# Reading a nanobody interface on an AhpD family protein

The target is a bacterial alkylhydroperoxidase AhpD family core domain protein, and the binder is a 122-residue nanobody.

Target sequence: MSEFTLQTPDTAPGAARALLQGAQKQMGFVPNLYANLANAPAALEAYFGLSSQFDKTSFNPVERQVVLLTASVENGCEFCVAAHSMIARKMAKAPDDVVDALRNRTTVPDARLQALSSFTRSMVKERGWVAGAPLEAFLKAGFTHQQALEVVLGVSMKTLSNYANHLTGTLTNKEFSGEAWHRPA

Starting binder: QVQLQESGGGLVQPGGSLRLSCSASGSDFFIGLMGWYRQALGKQRELVANIAFAGKPDYIDSVKGRFTISRDNAKNMVYLQMNSLKPEDTAVYFCNANVNRFFFGPHAYEYWGQGTQVTVSS

The predicted pose of the binder on its target:
């Protein structure tokens, strides 16, 4: 169906080859997002760069996943919702009811995390035009101006991956199938 | 930042079994490849087994069928079940972990434990 090659550690062009080889060594499989992005090595490198910088933000691990998962749900990326659900539950140790609320677009049962999700959703929906009431609510919930820009960073990271997945028709890897998610109609 | 602690070594007779454990502690890290290396007296350190995040194991030929590596990602633990032990398995066993600054990146930093002695003698 996709006109894009699902690259492998043996077929990827240029600098992307070593990147896919590293991912396979560490994970034991190649995420299909990486395999599709590898058709454009600079885009794959940029994705890892954004991910690396987002991991250095002032957010804690659960908050980082709230941003990434919220953006992915709002953009309708089935691959990224599945992947970030797994990371949120298994690695960041986010409560299941929080992850479930984000996936289902229901109220997050933690007021601080709900405020973070609401601001992130607004950021995606309004294409950044959130300086009024959304920003005021975010700050009132105890977040900072620095963190507002860190949400921009996370949204940028997920826009790259969500759009790439939409364009290439990326299928969710079997290793993420326990968290499968369907985009609402 | 990340510290590795081995346990489970000891003295055992040929044909016996031991289970090595390694825990990784620290904050805000992701572990990709984990493994066990060993170093016998007067020899170079050699790979014994490794295991990727998704659980795909790999072993050197001399331990296949006798040793089983496994991991618990929720607890950041790796295990080596050693059965049918032979005197040639006598060595210090070292835990190794490849740690990433962000989830599942291609670049990782290696960390090593201090080692645990395994002695197989009659």
């Amino acid at each position: 169906m996709s006109e894009f090659t699902l690259q492998t550690p043996d077929t990827a062009p240029g600098a992307a080859r070593a990147l896919l080889q590293g991912a396979q060594k560490q994970m034991g499989f190649v995420p299909n997002l990486y395999a599709n992005l590898a058709n454009a090595p600079a885009a794959l490198e940029a994705y890892f760069g954004l991910s690396s910088q987002f991991d250095k933000t002032s957010f804690n691990p659960v908050e980082r996943q709230v941003v990434l998962l919220t953006a992915s749900v709002e953009n309708g990326c089935e691959f990224c919702v599945a992947a970030h659900s797994m990371i949120a539950r298994k690695m960041a140790k986010a409560p299941d009811d929080v992850v479930d609320a984000l996936r289902n677009r229901t109220t997050v049962p933690d007021a601080r995390l709900q405020a973070l999700s609401s601001f992130t959703r607004s950021m995606v929906k309004e294409r950044g035009w959130v300086a009024g009431a959304p920003l005021e609510a975010f700050l009132k919930a105890g977040f900072t101006h620095q963190q507002a820009l860190e949400v921009v960073l996370g949204v940028s990271m997920k826009t790259l991956s969500n759009y790439a997945n939409h364009l290439t028709g990326t299928l969710t890897n079997k290793e993420f199938s326990g968290e499968a998610w369907h985009r609402p109609a | 930042q990340v510290q590795l602690q081995e346990s489970g070594g000891g003295l055992v007779q040929p044909g016996g079994s031991l289970r090595l454990s390694c825990s990784a502690s620290g904050s805000d890290f992701f572990i990709g490849l984990m493994g066990w290396y060993r170093q016998a007296l007067g020899k170079q350190r050699e790979l014994v087994a490794n295991i990727a995040f998704a659980g795909k194991p790999d072993y050197i030929d001399s331990v296949k069928g006798r040793f089983t590596i496994s991991r618990d990602n929720a607890k950041n633990m790796v295990y080596l079940q050693m059965n049918s032990l032979k005197p040639e398995d006598t060595a210090v066993y070292f835990c190794n972990a490849n740690v990433n600054r962000f989830f599942f990146g291609p670049h990782a930093y290696e960390y090593w434990g201090q080692g645990t002695q395994v002695t197989v003698s009659s």

The site is mostly helical. It includes the target's K25, Q26 and M27, the loop residues G28 and F29, hydrophobic side chains such as F48, I87 and M91, and the charged D55 and R64. Numbering is sequential along each chain and follows no antibody scheme.

Every structure and every change in binding here is a computed prediction, unconfirmed by measurement. Each trial edits the binder and is compared with the reference, the best design so far.

## 1. Positions 53, 103 and 106

The edits are F to E at position 53, F to K at 103 and P to S at 106. The old residues pack against target M27 and M91, I87, and L19 and F48, respectively. Is the variant predicted to bind more tightly than the reference?

No, far less tightly, and no reliable pose emerges. Three hydrophobic contact residues become polar or charged, which probably suits this greasy surface poorly.

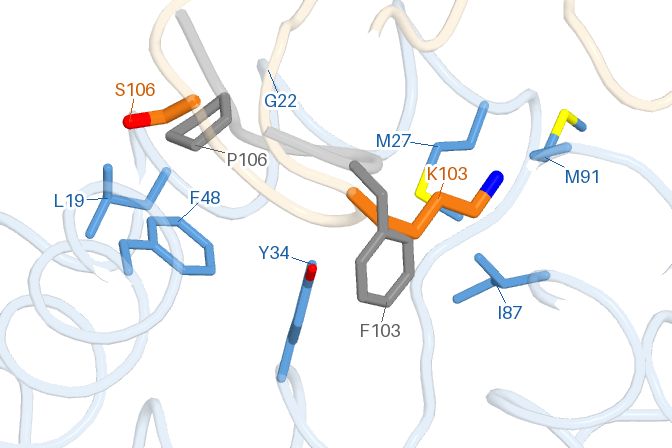
F to K at 103 and P to S at 106 near target L19, F48 and I87, with old side chains gray, new ones orange and target residues blue. Only one of the repeated predictions is pictured each time, with dashes for its possible hydrogen bonds; the description keeps to bonds found in a majority of the models.

## 2. Positions 53 and 102

F53 rests on target M27 and M91, and F102 on target F48, S51, S52 and D55. Is F to W at position 53, with F to A at 102, a favourable change for predicted binding?

Yes, favourable, and both edits enter the reference. W53 keeps a backbone hydrogen bond with target Q26 and also reaches F29 and M86, while A102 trades packing for a backbone bond to target D55. The broader ring may help, but neither edit is tested alone.

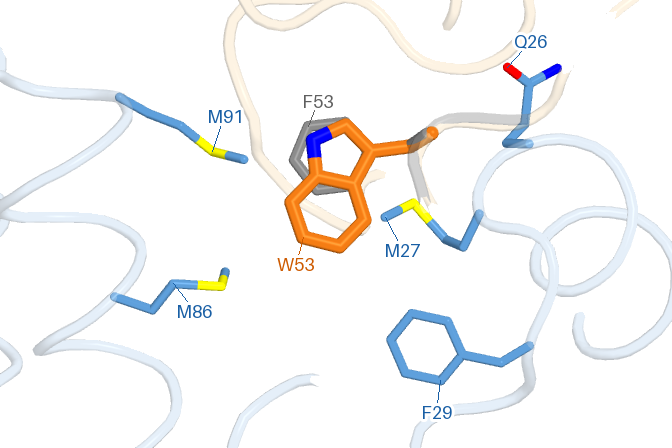
F to W at 53 among target Q26, M27, F29, M86 and M91.

## 3. Positions 33, 52 and 101

L33 packs on target K25 and Q26, A52 grazes target K25 to G28, and R101 contacts target D55. Would L to W at position 33, A to T at 52 and R to Y at 101 make predicted binding worse or better?

Much worse. T52 gains a hydrogen bond to target M27's backbone, but W33 loses target K25 and Y101 hardly reaches D55. Those losses may outweigh the new bond.

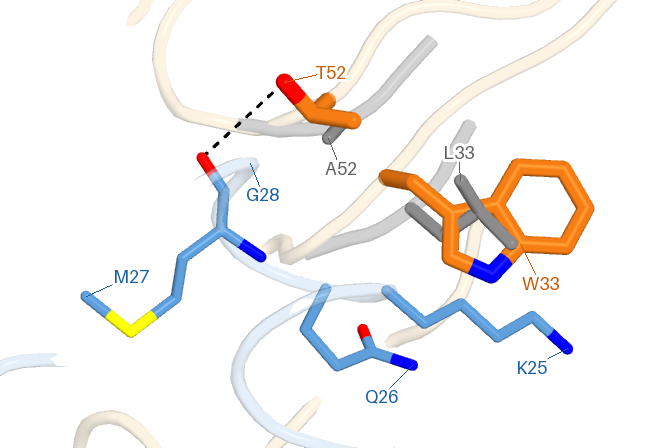
A to T at 52 and L to W at 33 beside target K25 to G28.

## 4. Positions 52, 53 and 56

This trial makes A to Q at position 52, W to Y at 53 and K to S at 56. A52 and K56 brush target G28, while W53 covers target M27, F29, M86 and M91. Is tighter binding expected?

No, much weaker binding. Q52 bonds to the target backbone at Q24 and K25, but Y53 loses target F29 and M86, S56 has no lasting contact, and binder N98 loses its bond to target Q26. A longer residue at 52 may unsettle its neighbours.

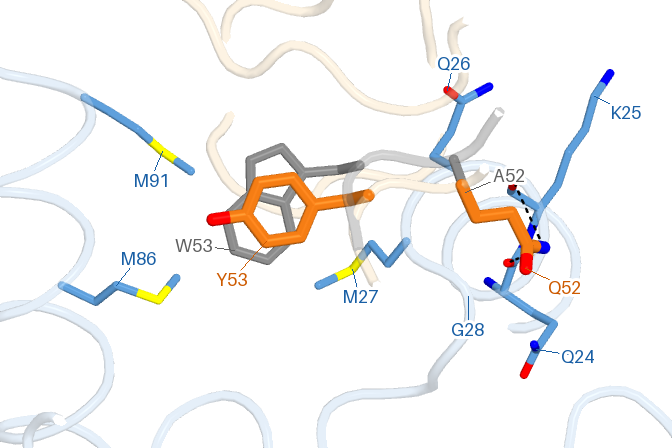
W to Y at 53 and A to Q at 52 near target Q24 to G28, M86 and M91.

## 5. Positions 28, 30 and 52

D28 forms a salt bridge with target R64, F30 packs on target M91, and A52 skims target K25 to G28. Do the predictions favour D to R at position 28, F to L at 30 and A to L at 52?

No, the change is strongly unfavourable and yields no dependable pose. R28 would face a like charge in target R64, a plausible cause, though the other edits may contribute.

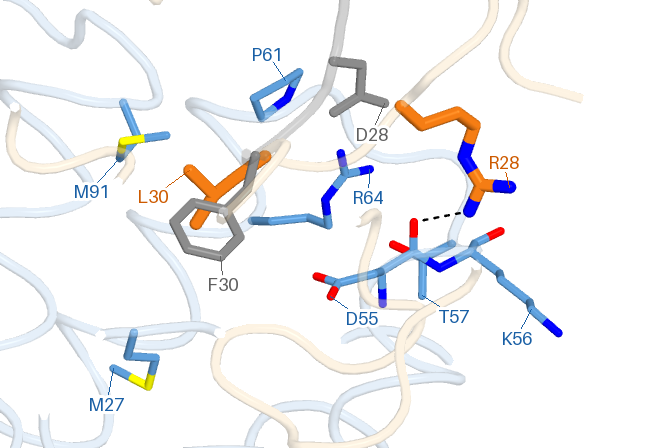
D to R at 28 and F to L at 30 near target P61, R64 and M91.

## 6. Positions 57, 98 and 103

P57 has no stable contact, N98 hydrogen-bonds to target Q26, and F103 packs on target I87 and M91. Would P to T at position 57, N to G at 98 and F to P at 103 worsen or improve modelled binding?

Binding is predicted to improve, and all three carry forward. T57 stays clear of the target, G98 gives up the hydrogen bond, and P103 keeps the packing. Binder F104 gains target M91. Proline may stiffen the loop usefully, but the credit cannot be divided.

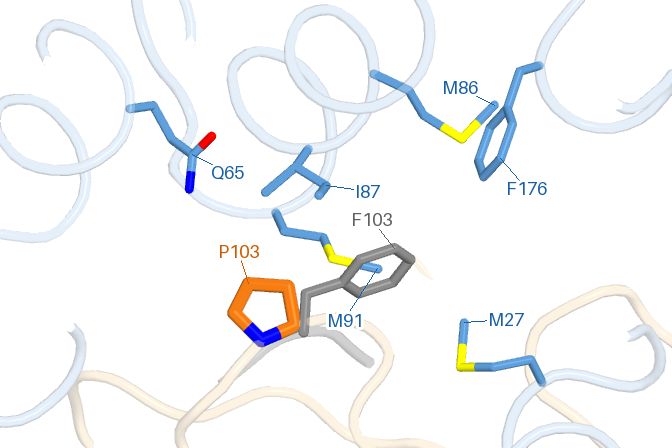
F to P at 103 near target M86, I87 and M91.

## 7. Positions 54 and 104

A54 bonds backbone to backbone with target M27 and packs on target F29. F104 nestles among target M27, I87, M91 and F176. With A to Y at position 54 and F to L at 104, is the modelled binding tighter?

No, far looser. Y54 reaches target E175 and L104 loses target M91, while binder L33 and W53 lose hydrogen bonds to target Q26. Bulk at 54 may disturb this backbone pairing.

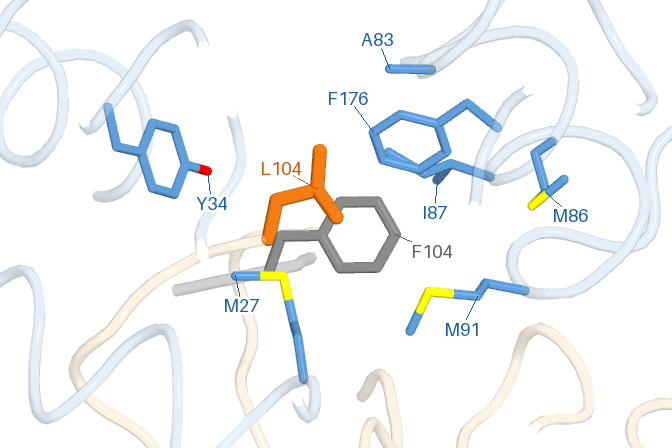
F to L at 104 among target M27, Y34, I87, M91 and F176.

## 8. Positions 30, 33 and 101

F30 touches target M91, L33 lies against target K25 and Q26, and R101 forms a salt bridge with target D55. Are F to V at position 30, L to E at 33 and R to T at 101 predicted to be favourable?

No, unfavourable. V30 still touches target M91, and E33 gains a salt bridge with target K25, but T101 loses the one with D55. An exposed new ion pair may not repay that loss and a smaller side chain at 30.

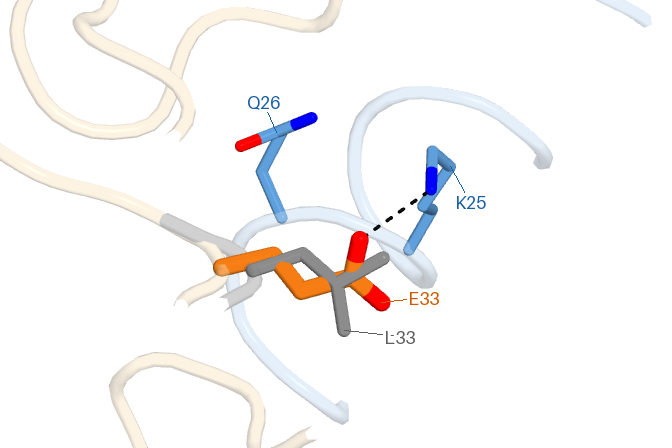
L to E at 33 beside target K25 and Q26.

## 9. Positions 104 and 106

F104 sits among target M27, I87, M91 and F176, and P106 lies on target L19, G22 and F48. Would F to Y at position 104 and P to L at 106 leave predicted binding worse or better?

Far worse. Y104 leaves the pocket and only brushes target F48, S51 and D55, while L106 loses target G22. The pocket may not accommodate a hydroxyl, or the loop may need its proline.

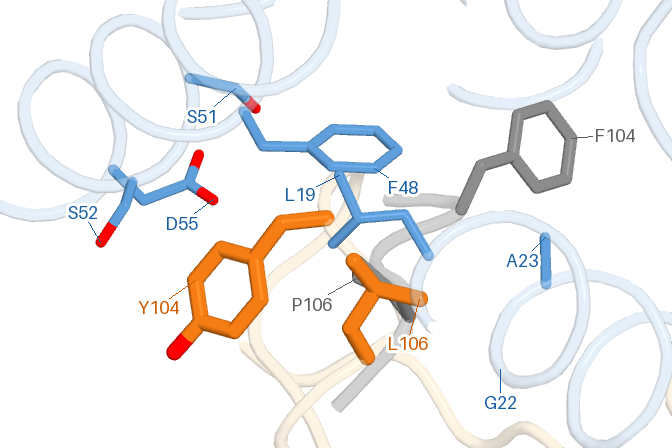
F to Y at 104 and P to L at 106 near target L19, F48, S51 and D55, with the old binder laid onto the new pose.

## 10. Positions 30 and 102

F30 packs on target M91, and A102 lightly touches target S51 and D55. Does F to I at position 30, with A to K at 102, tighten predicted binding?

No, it loosens it greatly. I30 retains target M91 and K102 packs on S52 and D55 without a salt bridge. Binder A74 and H107 lose contacts with target K93 and L19, so the binder may sit slightly differently.

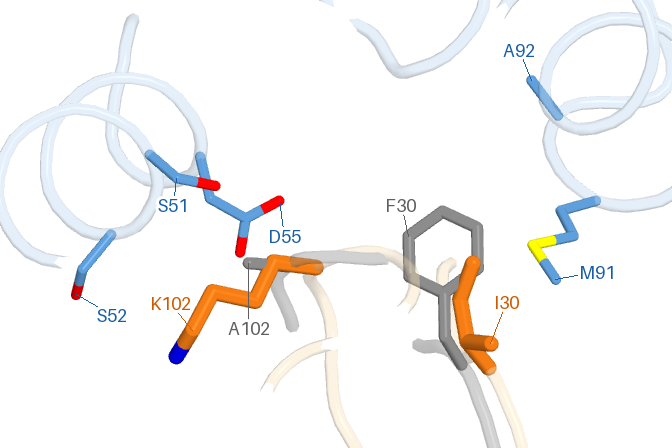
A to K at 102 and F to I at 30 near target S52, D55 and M91.

## 11. Positions 28 and 54

D28 pairs with target R64 and touches P61, while A54 meets target M27 and F29. Is D to S at position 28, with A to K at 54, expected to favour binding?

No, it is strongly unfavourable. S28 keeps target P61 but loses the salt bridge. K54 keeps its backbone bond and reaches target E175 without forming an ion pair. The lost bridge and the added bulk are both plausible causes.

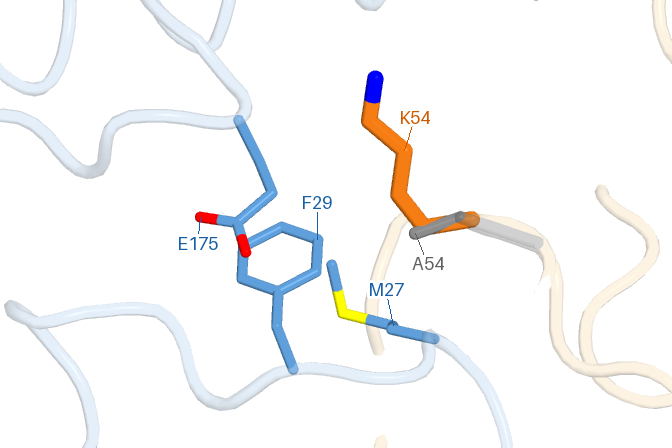
A to K at 54 near target M27, F29 and E175.

## 12. Positions 30 and 52

F30 leans on target M91, and A52 barely meets target K25 to G28. Would F to V at position 30 and A to W at 52 make computed binding worse or better?

Much worse. V30 and W52 gain hydrogen bonds to the target backbone at M91 and K25, but binder L33 loses its bonds to target Q26, and binder D28 its salt bridge. Tryptophan probably needs more room than this position offers.

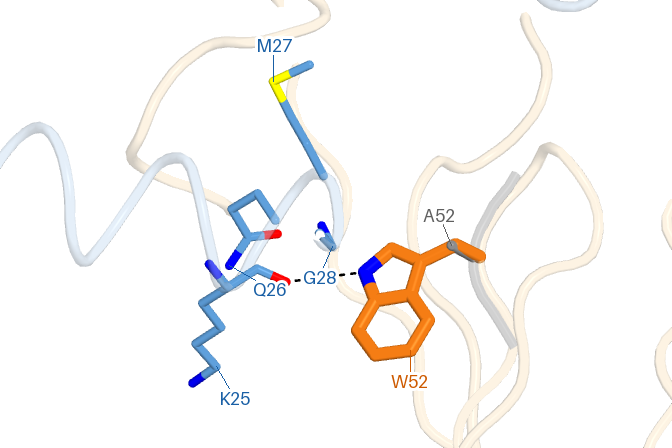
A to W at 52 beside target K25 to G28, with the old binder laid onto the new pose.

## 13. Positions 53 and 102

W53 covers target M27, F29, M86 and M91, and A102 grazes target S51 and D55. Is a variant with W to F at position 53 and A to F at 102 predicted to bind more tightly?

No, about as tightly, so the reference stays. F53 loses target F29, while F102 regains packing on target F48, S51, S52 and D55. These effects may cancel. Since this reverses trial 2 at no clear cost, that earlier gain seems to depend on the surrounding residues.

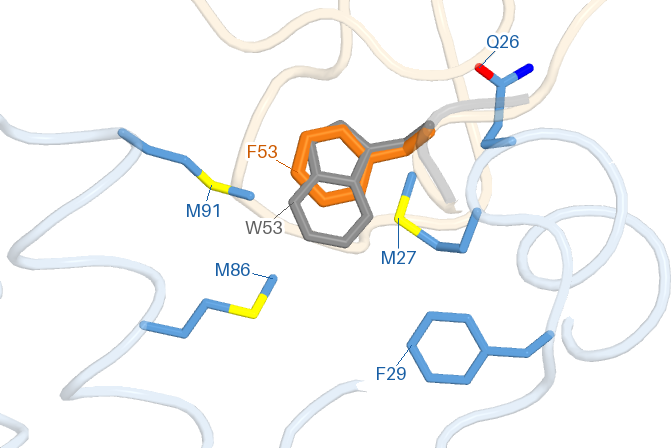
W to F at 53 among target M27, F29, M86 and M91.

## 14. Positions 30, 32 and 104

F30 contacts target M91, G32 brushes target Q26, and F104 fills the target's pocket at M27, I87, M91 and F176. Do the predictions favour F to I at position 30, G to Y at 32 and F to G at 104?

No, the change is unfavourable. I30 keeps target M91, Y32 packs on Q26, and G104 makes backbone bonds to target A23 and Q26. These probably cannot make up for the vacated pocket and binder L33's lost hold on target Q26.

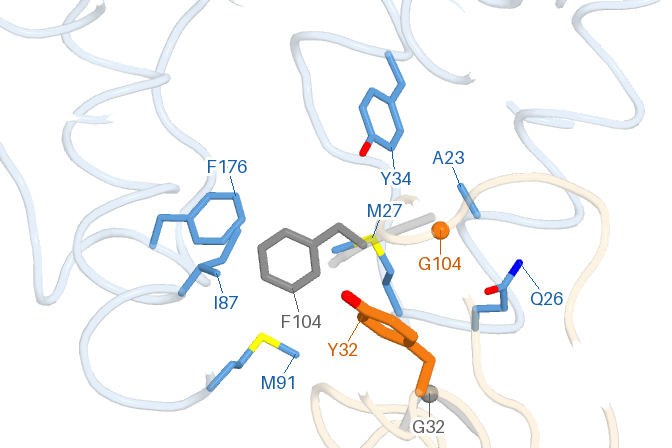
F to G at 104 and G to Y at 32 near target A23, Q26, M27 and I87.

## 15. Positions 29 and 105

Binder F29 has no lasting target contact, and G105 only skims target Q26. Would F to Y at position 29 and G to S at 105 make predicted binding worse or better?

Better, and both join the reference. Neither residue gains a contact, although binder A52 now packs on target M27 and H107 loses target L19. The contacts do not readily explain the gain.

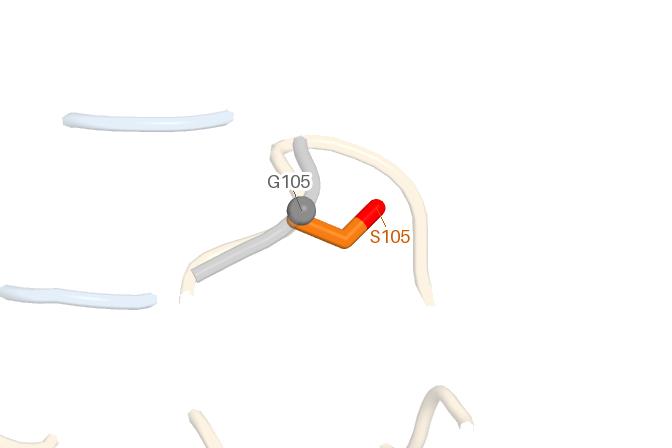
G to S at 105, with no target residue close enough to be drawn.

## 16. Positions 54 and 98

A54 lies against target M27 and F29, and G98 grazes target Q26. Is binding expected to be tighter with A to D at position 54 and G to F at 98?

No, far weaker, with no trustworthy pose. Aspartate would bring charge beside target F29 and near E175, and phenylalanine may crowd target Q26. Like the other replacements at 54, aspartate is larger than alanine.

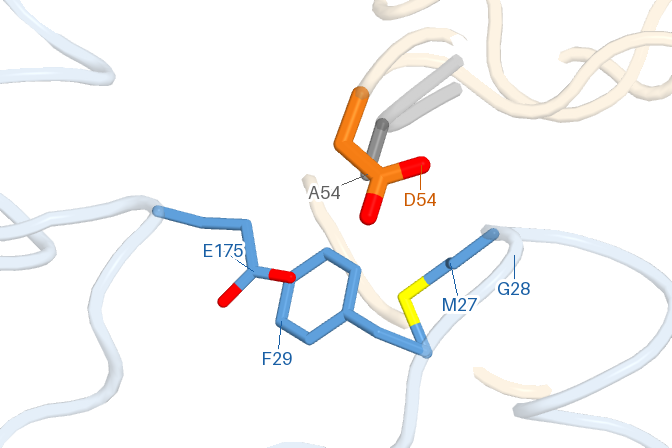
A to D at 54 near target M27, G28, F29 and E175.

## 17. Positions 33, 101 and 108

L33 packs on target K25 and bonds with Q26, R101 touches target D55, and A108 packs on target Q26. Are L to Y at position 33, R to H at 101 and A to L at 108 favourable in the model?

No, strongly unfavourable. L108 keeps its contact, but Y33 loses the hydrogen bonds, H101 scarcely reaches target D55, and binder D28 loses its salt bridge. The edits may pull the binder off several anchors at once.

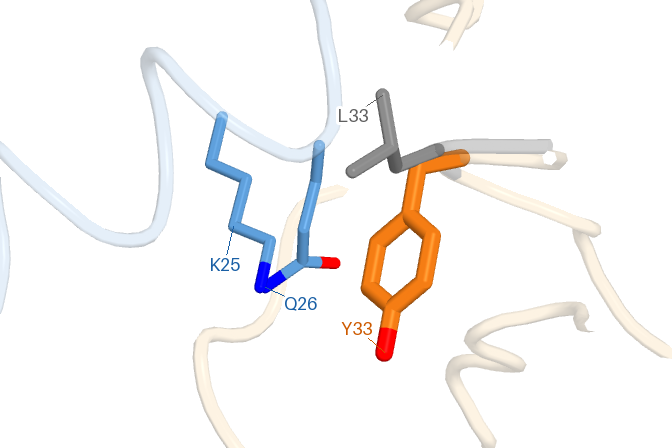
L to Y at 33 beside target K25 and Q26.

## 18. Positions 104 and 108

F104 packs among target M27, I87, M91 and F176, and A108 rests on target Q26. Would F to L at position 104 and A to R at 108 worsen or improve predicted binding?

Binding is predicted to worsen. L104 keeps the pocket contacts and adds target M86, but R108 comes close to the like-charged target K25, and binder D28 loses its salt bridge. Repulsion may contribute, as may leucine's smaller volume.

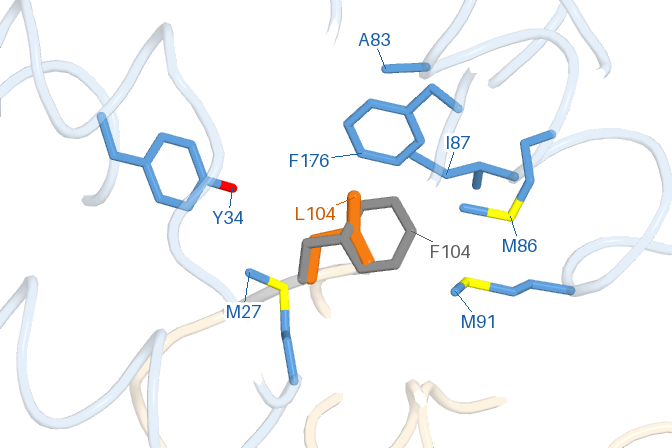
F to L at 104 among target M27, Y34, M86, I87, M91 and F176.

## What this target wants

The best design overall comes from trial 15 and carries the edits of trials 2, 6 and 15. It is predicted to bind far better than the start, with a confidently modelled interface.

Final binder: QVQLQESGGGLVQPGGSLRLSCSASGSDYFIGLMGWYRQALGKQRELVANIAWAGKTDYIDSVKGRFTISRDNAKNMVYLQMNSLKPEDTAVYFCNAGVNRAPFSPHAYEYWGQGTQVTVSS

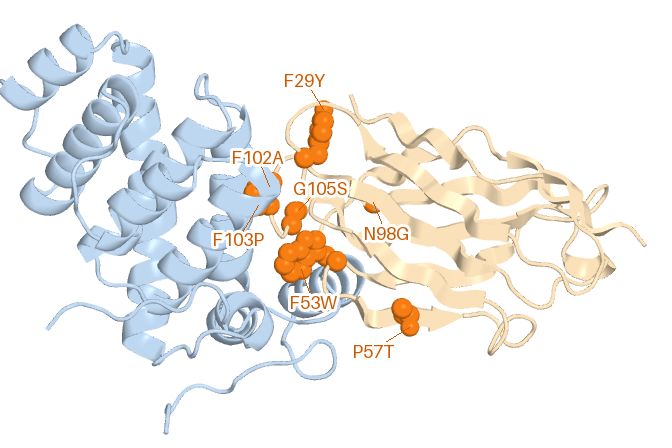
The whole final complex, with the target pale blue, the binder pale orange and side chains that differ from the start as orange spheres.

Because every trial combines edits, preferences at single positions remain inferences. The predictions favour backbone hydrogen bonds from binder L33, W53 and A54 to target Q26 and M27. They favour alanine at 52 and 54, where every larger replacement belongs to a much poorer design.

They also favour hydrophobic cover for target M27, I87 and M91: W or F at binder position 53, F at 30 and 104, and a nonpolar residue such as P at 103. Binder P106 suits the patch at target L19 and F48. At the edges, they favour binder D28 facing target R64, and R101 near target D55.

The changes to avoid are charge on the hydrophobic contacts, bulk beside the paired backbone, and positive residues facing target K25 or R64. A new hydrogen bond or salt bridge is a poor bargain in these predictions when existing anchors are lost with it.